# Mutating a minibinder against a Flavobacteriales plasmid stabilization protein

The target was a plasmid stabilization system protein from Flavobacteriales.

Target sequence: MDFSYKFLPTSEKDIEEATKYYADISVKVLKNFNKQLDLAIDRIITNPYFQKRHRNVRAFTVKKFPYIIFYEISEDEKMIYILSVFCTHQNPEKYP

Starting binder sequence: MSEEEARELMEIYVDMMSKVQKVHREELKKVGEDDEEEREEIIGRFADVADILRSIYKRLASQ

In silico complex, binder last:
């Protein structure tokens, strides 16, 4: 049985902020960010237990972009809740 | 709980998570990019707080 996933309002706000940031850079960078975010989520739902756990929260790094996805697994619901899409960069000009 | 109370609880949760994120991001700005151990410690503390906030939210929302 495959896991379903859901963005919580907390992570939806993070994605909105990231979208606005990359849209100001270029449409091309925004599209690549969305692509890498989608790939990261697909890998999470395919093998959610692979990632290092910190209590009940797990972290997955988005490829090529300075973001970490924090999520939890609800085994009873077969659900993955995306809690945060956390920006880790100090200098945005060094990242795509 | 009422629909209004549920909405207010969710708004508080979103606001607190946003504030915690901002605090940890500011801590990351003070640390060099090469200080992987310190950066991971900050990220780990954020993960701990995020877990606690989520736990509290779920408990309150189930009442």
């Amino acid at each position: 049985m495959d896991f379903s996933y859901k963005f919580l309002p907390t992570s939806e706000k993070d994605i909105e902020e990231a979208t606005k940031y990359y849209a100001d850079i270029s449409v091309k960078v925004l599209k690549n960010f969305n692509k890498q975010l989608d790939l990261a989520i697909d890998r999470i739902i395919t093998n959610p237990y692979f990632q290092k756990r910190h209590r009940n929260v797990r972290a997955f790094t988005v490829k090529k972009f300075p973001y970490i996805i924090f999520y939890e697994i609800s085994e009873d619901e077969k659900m993955i809740y995306i809690l945060s899409v956390f920006c880790t960069h100090q200098n945005p000009e060094k990242y795509p | 709980m009422s629909e209004e109370e549920a909405r207010e609880l969710m708004e508080i949760y979103v606001d607190m998570m946003s504030k915690v994120q901002k605090v940890h991001r500011e801590e990351l700005k003070k640390v060099g990019e090469d200080d992987e151990e310190e950066r991971e410690e900050i990220i780990g503390r954020f993960a701990d707080v995020a877990d606690i906030l989520r736990s509290i939210y779920k408990r309150l929302a189930s009442q």

All structures and binding outcomes described here were computed predictions, not measurements.

## Mutant 1: A47H, D51W, R54D

The A47H/D51W/R54D binder was predicted to grip the target far less tightly than the starting design, which remained the parent sequence. In binder helix 2, Ala47 had rested against the target's His54 and Phe70, while Asp51 and Arg54 had formed salt bridges with the target's Arg55 and Glu72. The mutant could not be placed reliably, but losing both charge pairs may have hurt.

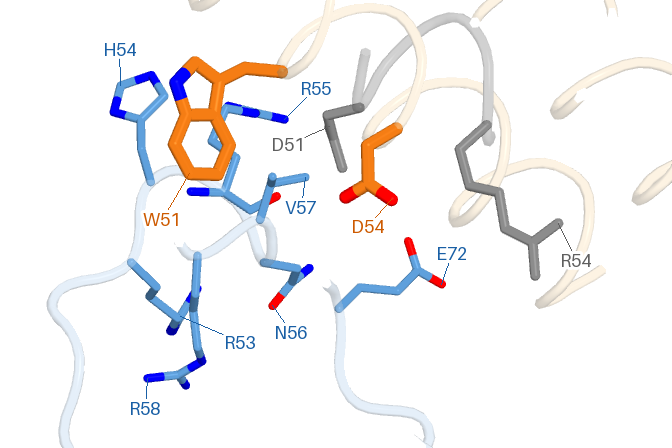
D51W and R54D near target Arg55, Val57 and Glu72, with old side chains gray, new ones orange and target residues blue. These views use one predicted model apiece and draw its polar contacts as dashes; a bond that most other predictions lack is treated as absent in the text.

## Mutant 2: K29F, G32S, F46N

Together, K29F, G32S and F46N were a large downgrade to predicted binding. Binder Lys29 and Gly32 had only grazed target Gln90, whereas binder Phe46 had packed against target Phe70, Ser84 and Phe86. Removing a ring from this aromatic cluster was a plausible cause, though the mutant's pose was uncertain.

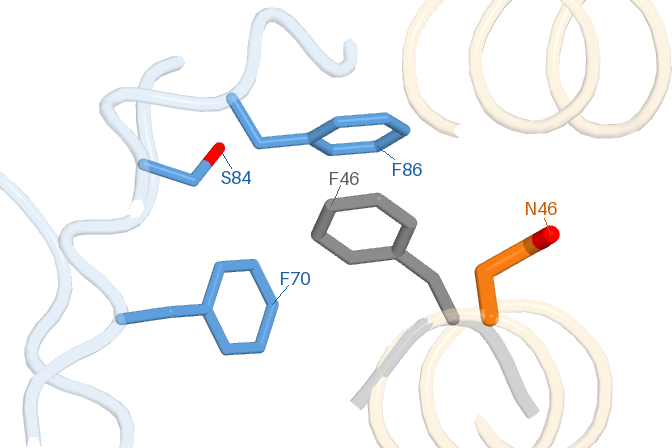
F46N overlaid on the parent pose, beside target Phe70, Ser84 and Phe86.

## Mutant 3: G44P

With G44P, binding was expected to be poorer. Gly44, in binder helix 2, had scarcely reached target His54. No dependable pose emerged, but proline lacks the backbone amide hydrogen that helices rely on and may have distorted this one.

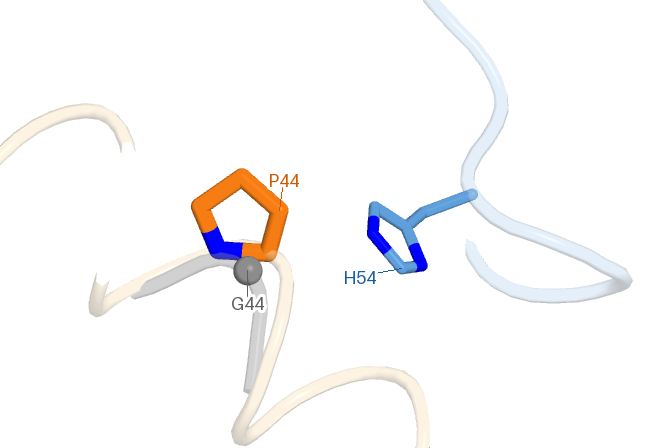
G44P overlaid on the parent pose, beside target His54.

## Mutant 4: Y13S, S18Q, R39N

The Y13S/S18Q/R39N mutant was predicted to bind less avidly than the parent sequence. Binder Tyr13 had leaned on target Thr10, while binder Ser18 and Arg39 had hydrogen-bonded to the target's Lys13 and Thr88 backbone, respectively. With three contacts altered and no trustworthy pose, the cause stayed unresolved.

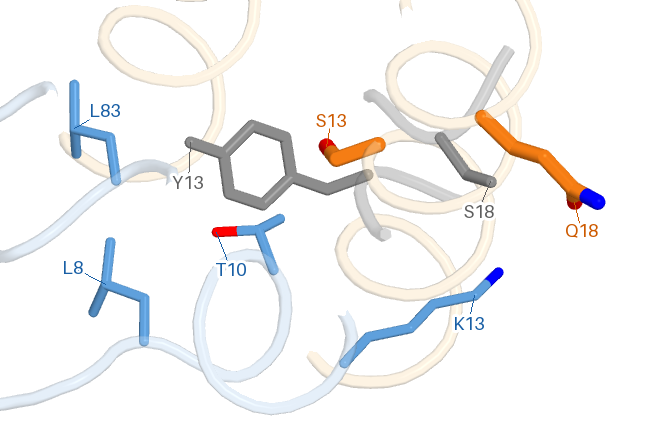
S18Q and Y13S overlaid on the parent pose, near target Thr10 and Lys13.

## Mutant 5: D48E, A50I, R54Y

The D48E/A50I/R54Y form was modelled as gripping far more tightly, and it became the parent sequence. All three mutations lay in binder helix 2. Ala50 had made no lasting contact, but Ile50 reached target Phe70 and Leu83. Tyr54 gave up arginine's salt bridge yet still packed against target Leu8, Glu72 and Leu83. Glu48 traded a hydrogen bond to target His54 for packing against that residue and neighboring Arg55.

Elsewhere, binder Arg25 gained contacts with target Cys87 and His89, while binder Arg39 lost its hydrogen bond. Fuller burial of the target's hydrophobic strand residues probably helped, although no single mutation could be credited.

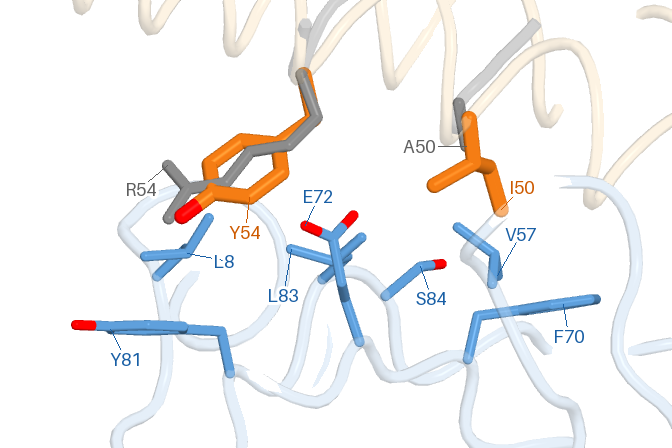
R54Y and A50I with target Leu8, Phe70, Glu72 and Leu83.

## Mutant 6: E38A, A47S, E48K

E38A, A47S and E48K amounted to a steep downgrade in computed binding. Binder position 38 made no steady contact before or after. Ser47 lost alanine's contact with target Val57, and Lys48 merely brushed target Arg55. A hydroxyl in a nonpolar spot, or a positive charge near arginine, could have been responsible.

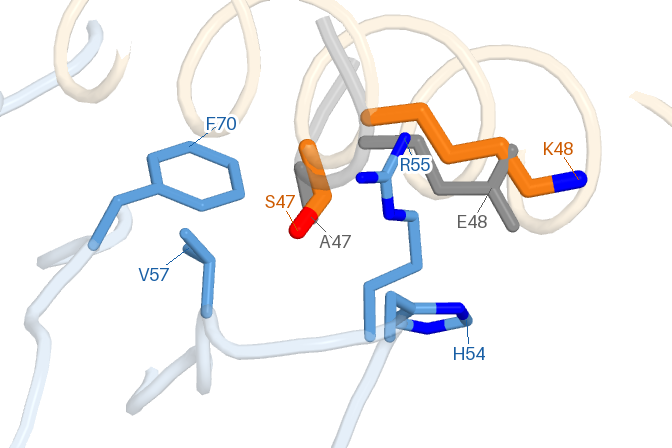
A47S and E48K with target His54, Arg55, Val57 and Phe70.

## Mutant 7: R25N, I43V, Y54V

Once R25N, I43V and Y54V were made, predicted binding was much poorer. Arg25, in binder helix 1, had lain along target Phe86, His89 and Gln90 and hydrogen-bonded to the Cys87 backbone. Binder Ile43 had met target Ile68 and Phe70. Shortening both, along with Tyr54, probably sacrificed packing, though no reliable pose confirmed it.

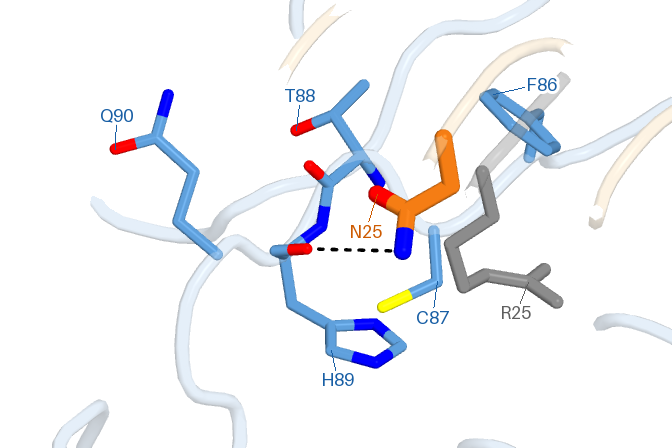
R25N beside the target stretch from Phe86 to Gln90.

## Mutant 8: Y13M, R39S, G44T

The Y13M/R39S/G44T mutant was expected to bind far less avidly than the parent sequence. Binder Tyr13 had packed against target Thr10, but binder Arg39 and Gly44 had only skimmed the surface. The mutant's placement was uncertain, and these modest contacts did not explain so large a drop.

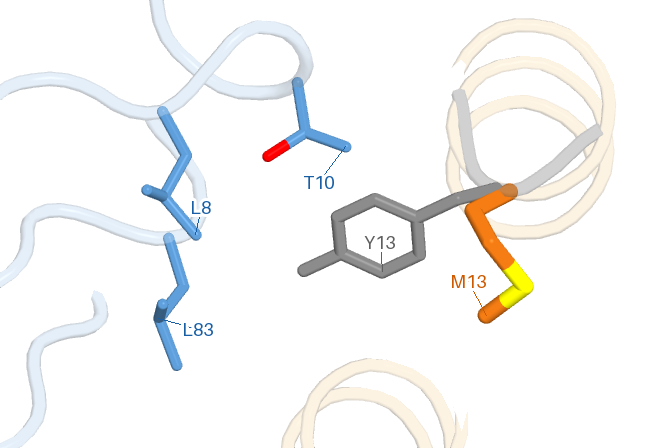
Y13M overlaid on the parent pose, near target Leu8, Thr10 and Leu83.

## Mutant 9: R25L

The R25L binder was predicted to hold on about as tightly as the parent sequence, which was retained. Leucine lost arginine's hydrogen bond to target Cys87 but lay against target Phe86, Thr88 and His89. Nonpolar packing could apparently substitute for a charged, hydrogen-bonding side chain here.

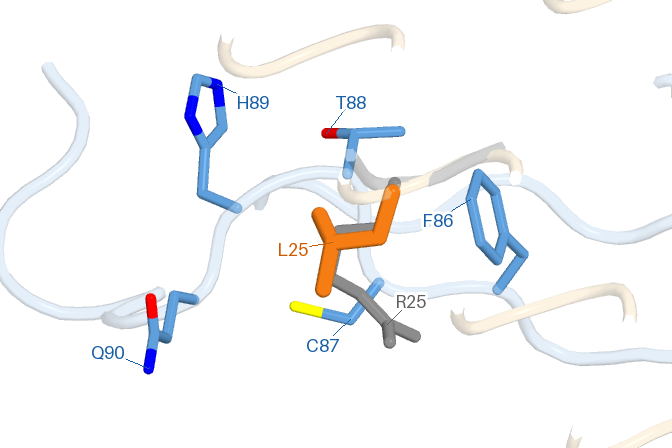
R25L with target Phe86, Thr88 and His89.

## Mutant 10: Q21K

Q21K counted as a major downgrade to modelled binding. Gln21, in binder helix 1, had hydrogen-bonded to both Asp14 and Ser84 of the target. Lysine formed a salt bridge with Asp14 and a hydrogen bond to the target's Thr10 backbone, but let go of Ser84. Glutamine's amide both donates and accepts hydrogen bonds, which likely suited this site better than a charge.

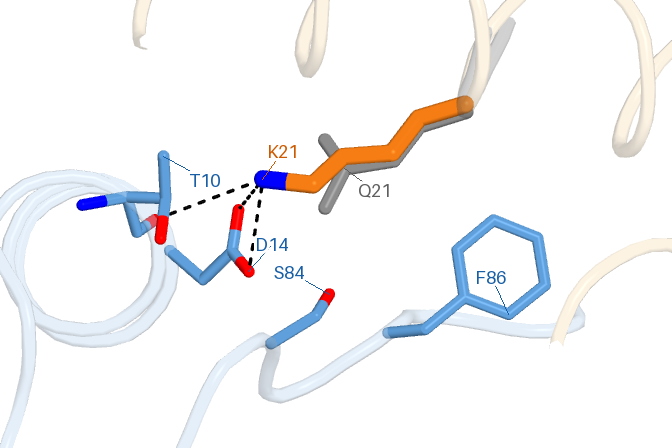
Q21K among target Thr10, Asp14, Ser84 and Phe86.

## Mutant 11: R25K

With R25K, computed binding was far poorer. Lysine preserved the charge but, of arginine's target partners, kept only Phe86. New hydrogen bonds from binder Glu33 and Arg39 did not make up the difference. Given the leucine result, coverage of the target loop seemed more important than charge in this parent sequence.

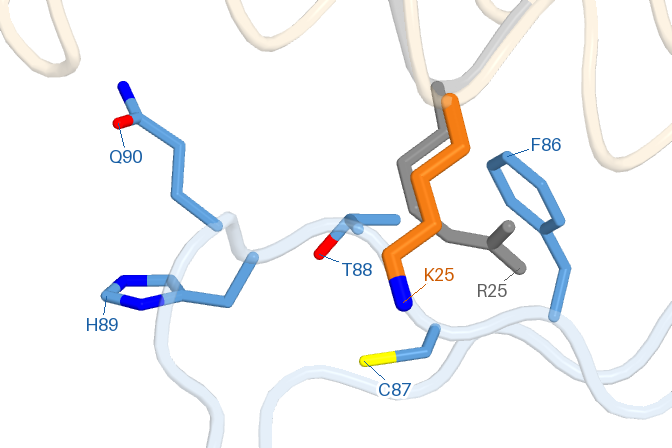
R25K with target Phe86, Cys87, His89 and Gln90.

## Mutant 12: G44D

The G44D mutant was predicted to bind about as well as the parent sequence and was not kept. Binder Asp44 and Glu40 both gained salt bridges to target Arg53, while binder Arg25 released target Cys87 and His89. Gains and losses may have cancelled.

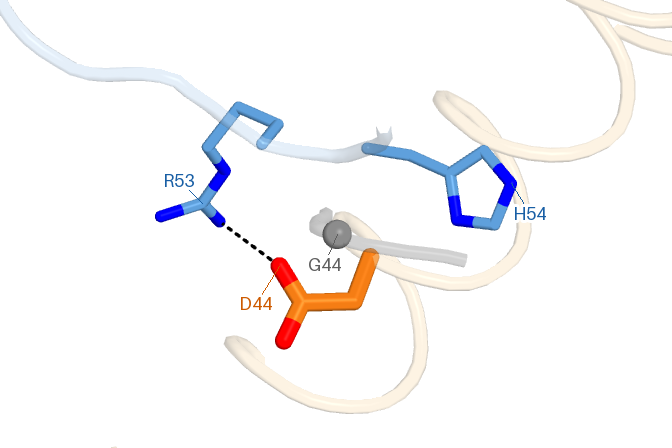
G44D beside target Arg53 and His54.

## Mutant 13: D51A

The D51A form was computed to grip more tightly and became the new parent sequence. Binder Asp51 had made a salt bridge with target Arg55 and a hydrogen bond to the target's Asn56 backbone, but it had also sat near the like charge of target Glu72. Alanine kept the packing against target Arg55 and Val57. Avoiding that repulsion, and the cost of stripping water from a carboxylate, plausibly outweighed the lost polar bonds.

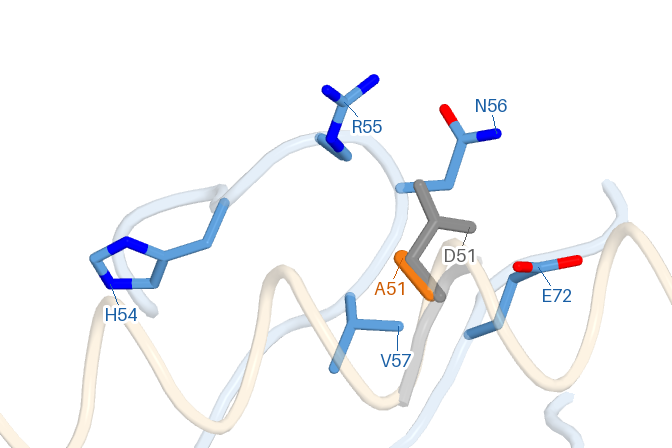
D51A with target Arg55, Asn56, Val57 and Glu72.

## Mutant 14: M17S, R25V, E33Y

M17S, R25V and E33Y were a sharp downgrade to expected binding. In binder helix 1, Ser17 hardly reached target Thr10, where methionine had packed, and Val25 retained only target Phe86. Tyr33, in the binder loop, engaged target His89 and Gln90, but apparently could not offset the two shorter side chains.

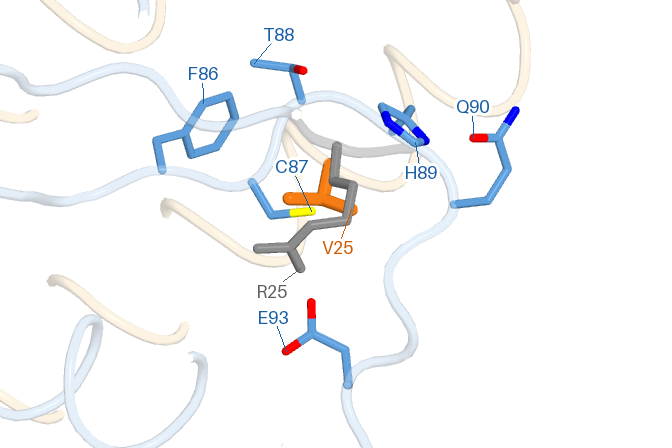
R25V near target Phe86, His89 and Gln90.

## Mutant 15: G44S, E48L, Y54W

After G44S, E48L and Y54W, binding was predicted to be much poorer. Binder Ser44 stayed marginal, and Leu48 lost contact with target His54. Binder Trp54 kept tyrosine's partners, adding target Tyr81 and a hydrogen bond to target Glu72. The contacts gave no clear explanation, though the bulkier ring or the lost negative charge near target Arg55 may have mattered.

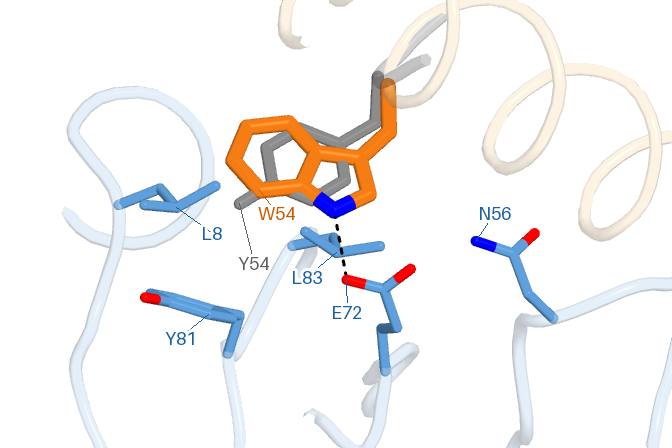
Y54W with target Leu8, Glu72, Tyr81 and Leu83.

## Mutant 16: V14D, L28I, Y54M

The V14D/L28I/Y54M mutant was modelled as binding far less avidly than the parent sequence. Binder Val14 had nestled against target Pro9, Thr10 and Lys13, whereas aspartate only hydrogen-bonded to Thr10. Ile28 lost leucine's contact with target Phe86, and Met54 just grazed the patch that tyrosine had covered. Thinner packing along both binder helices was the likely cost.

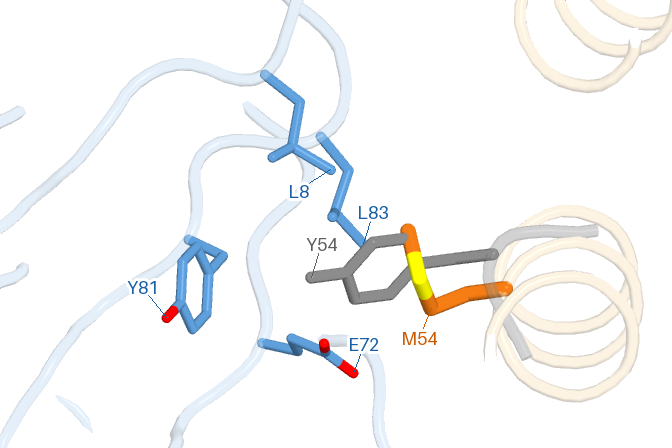
Y54M with target Leu8, Glu72, Tyr81 and Leu83.

## Mutant 17: R25K, E26W, F46Y

The R25K/E26W/F46Y binder was predicted to grip about as tightly as the parent sequence and was not adopted. Binder Lys25 touched only target Phe86 and Cys87, and Trp26 found no steady partner. Binder Tyr46 preserved the aromatic packing and added a hydrogen bond to target Ser84. That bond may have offset R25K, which had been costly alone, although the parent sequence had also changed since then.

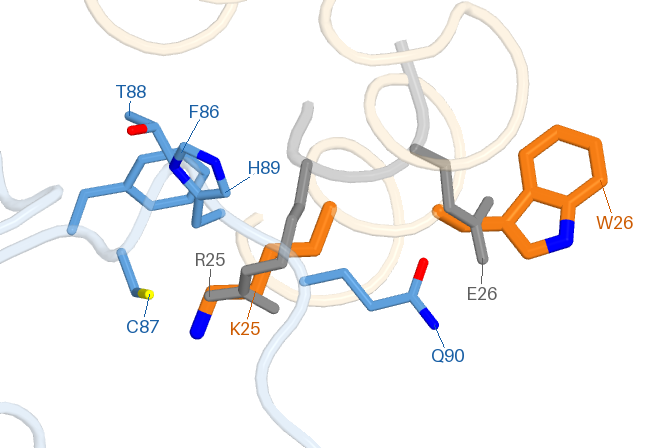
R25K and E26W beside the target stretch from Phe86 to Gln90.

## What the predictions favored

The best design carried D48E, A50I, D51A and R54Y, and was predicted to bind far better than the start, with a confidently modelled interface.

Final binder sequence: MSEEEARELMEIYVDMMSKVQKVHREELKKVGEDDEEEREEIIGRFAEVIAILYSIYKRLASQ

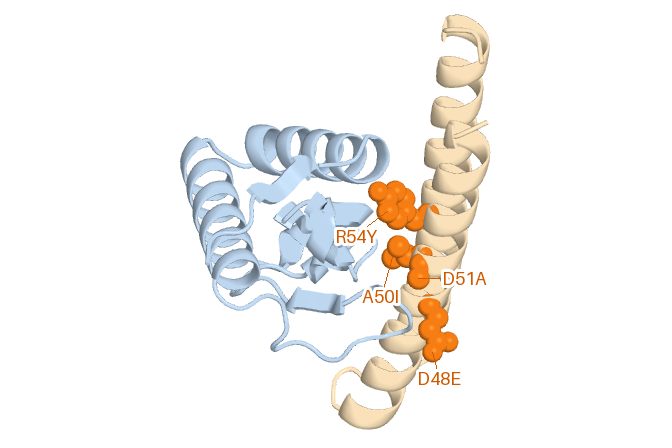
The final complex, with the target pale blue, the binder pale orange and side chains that differ from the start as orange spheres.

The predictions favored a hydrophobic face on binder helix 2, where Ile43, Phe46, Ala47, Ile50 and Tyr54 covered the target's Ile68, Phe70, Leu83, Phe86 and Leu8. Binder position 51 did better as alanine than as aspartate, while Glu48 lay against target Arg55 and Lys58 paired with target Glu72. On binder helix 1, the favored design had nonpolar Val14, Met17 and Leu28, an amide at 21 linking target Asp14 and Ser84, and arginine at 25 along the target loop, where leucine had served comparably.

The clearest things to avoid were proline at binder position 44, lysine at 21 and, on its own, lysine at 25. Shrinking the packing residues, replacing Tyr54, or making positions 14 and 47 polar also accompanied weaker predicted binding, though only in combined mutants. An added salt bridge or hydrogen bond did not by itself promise a gain.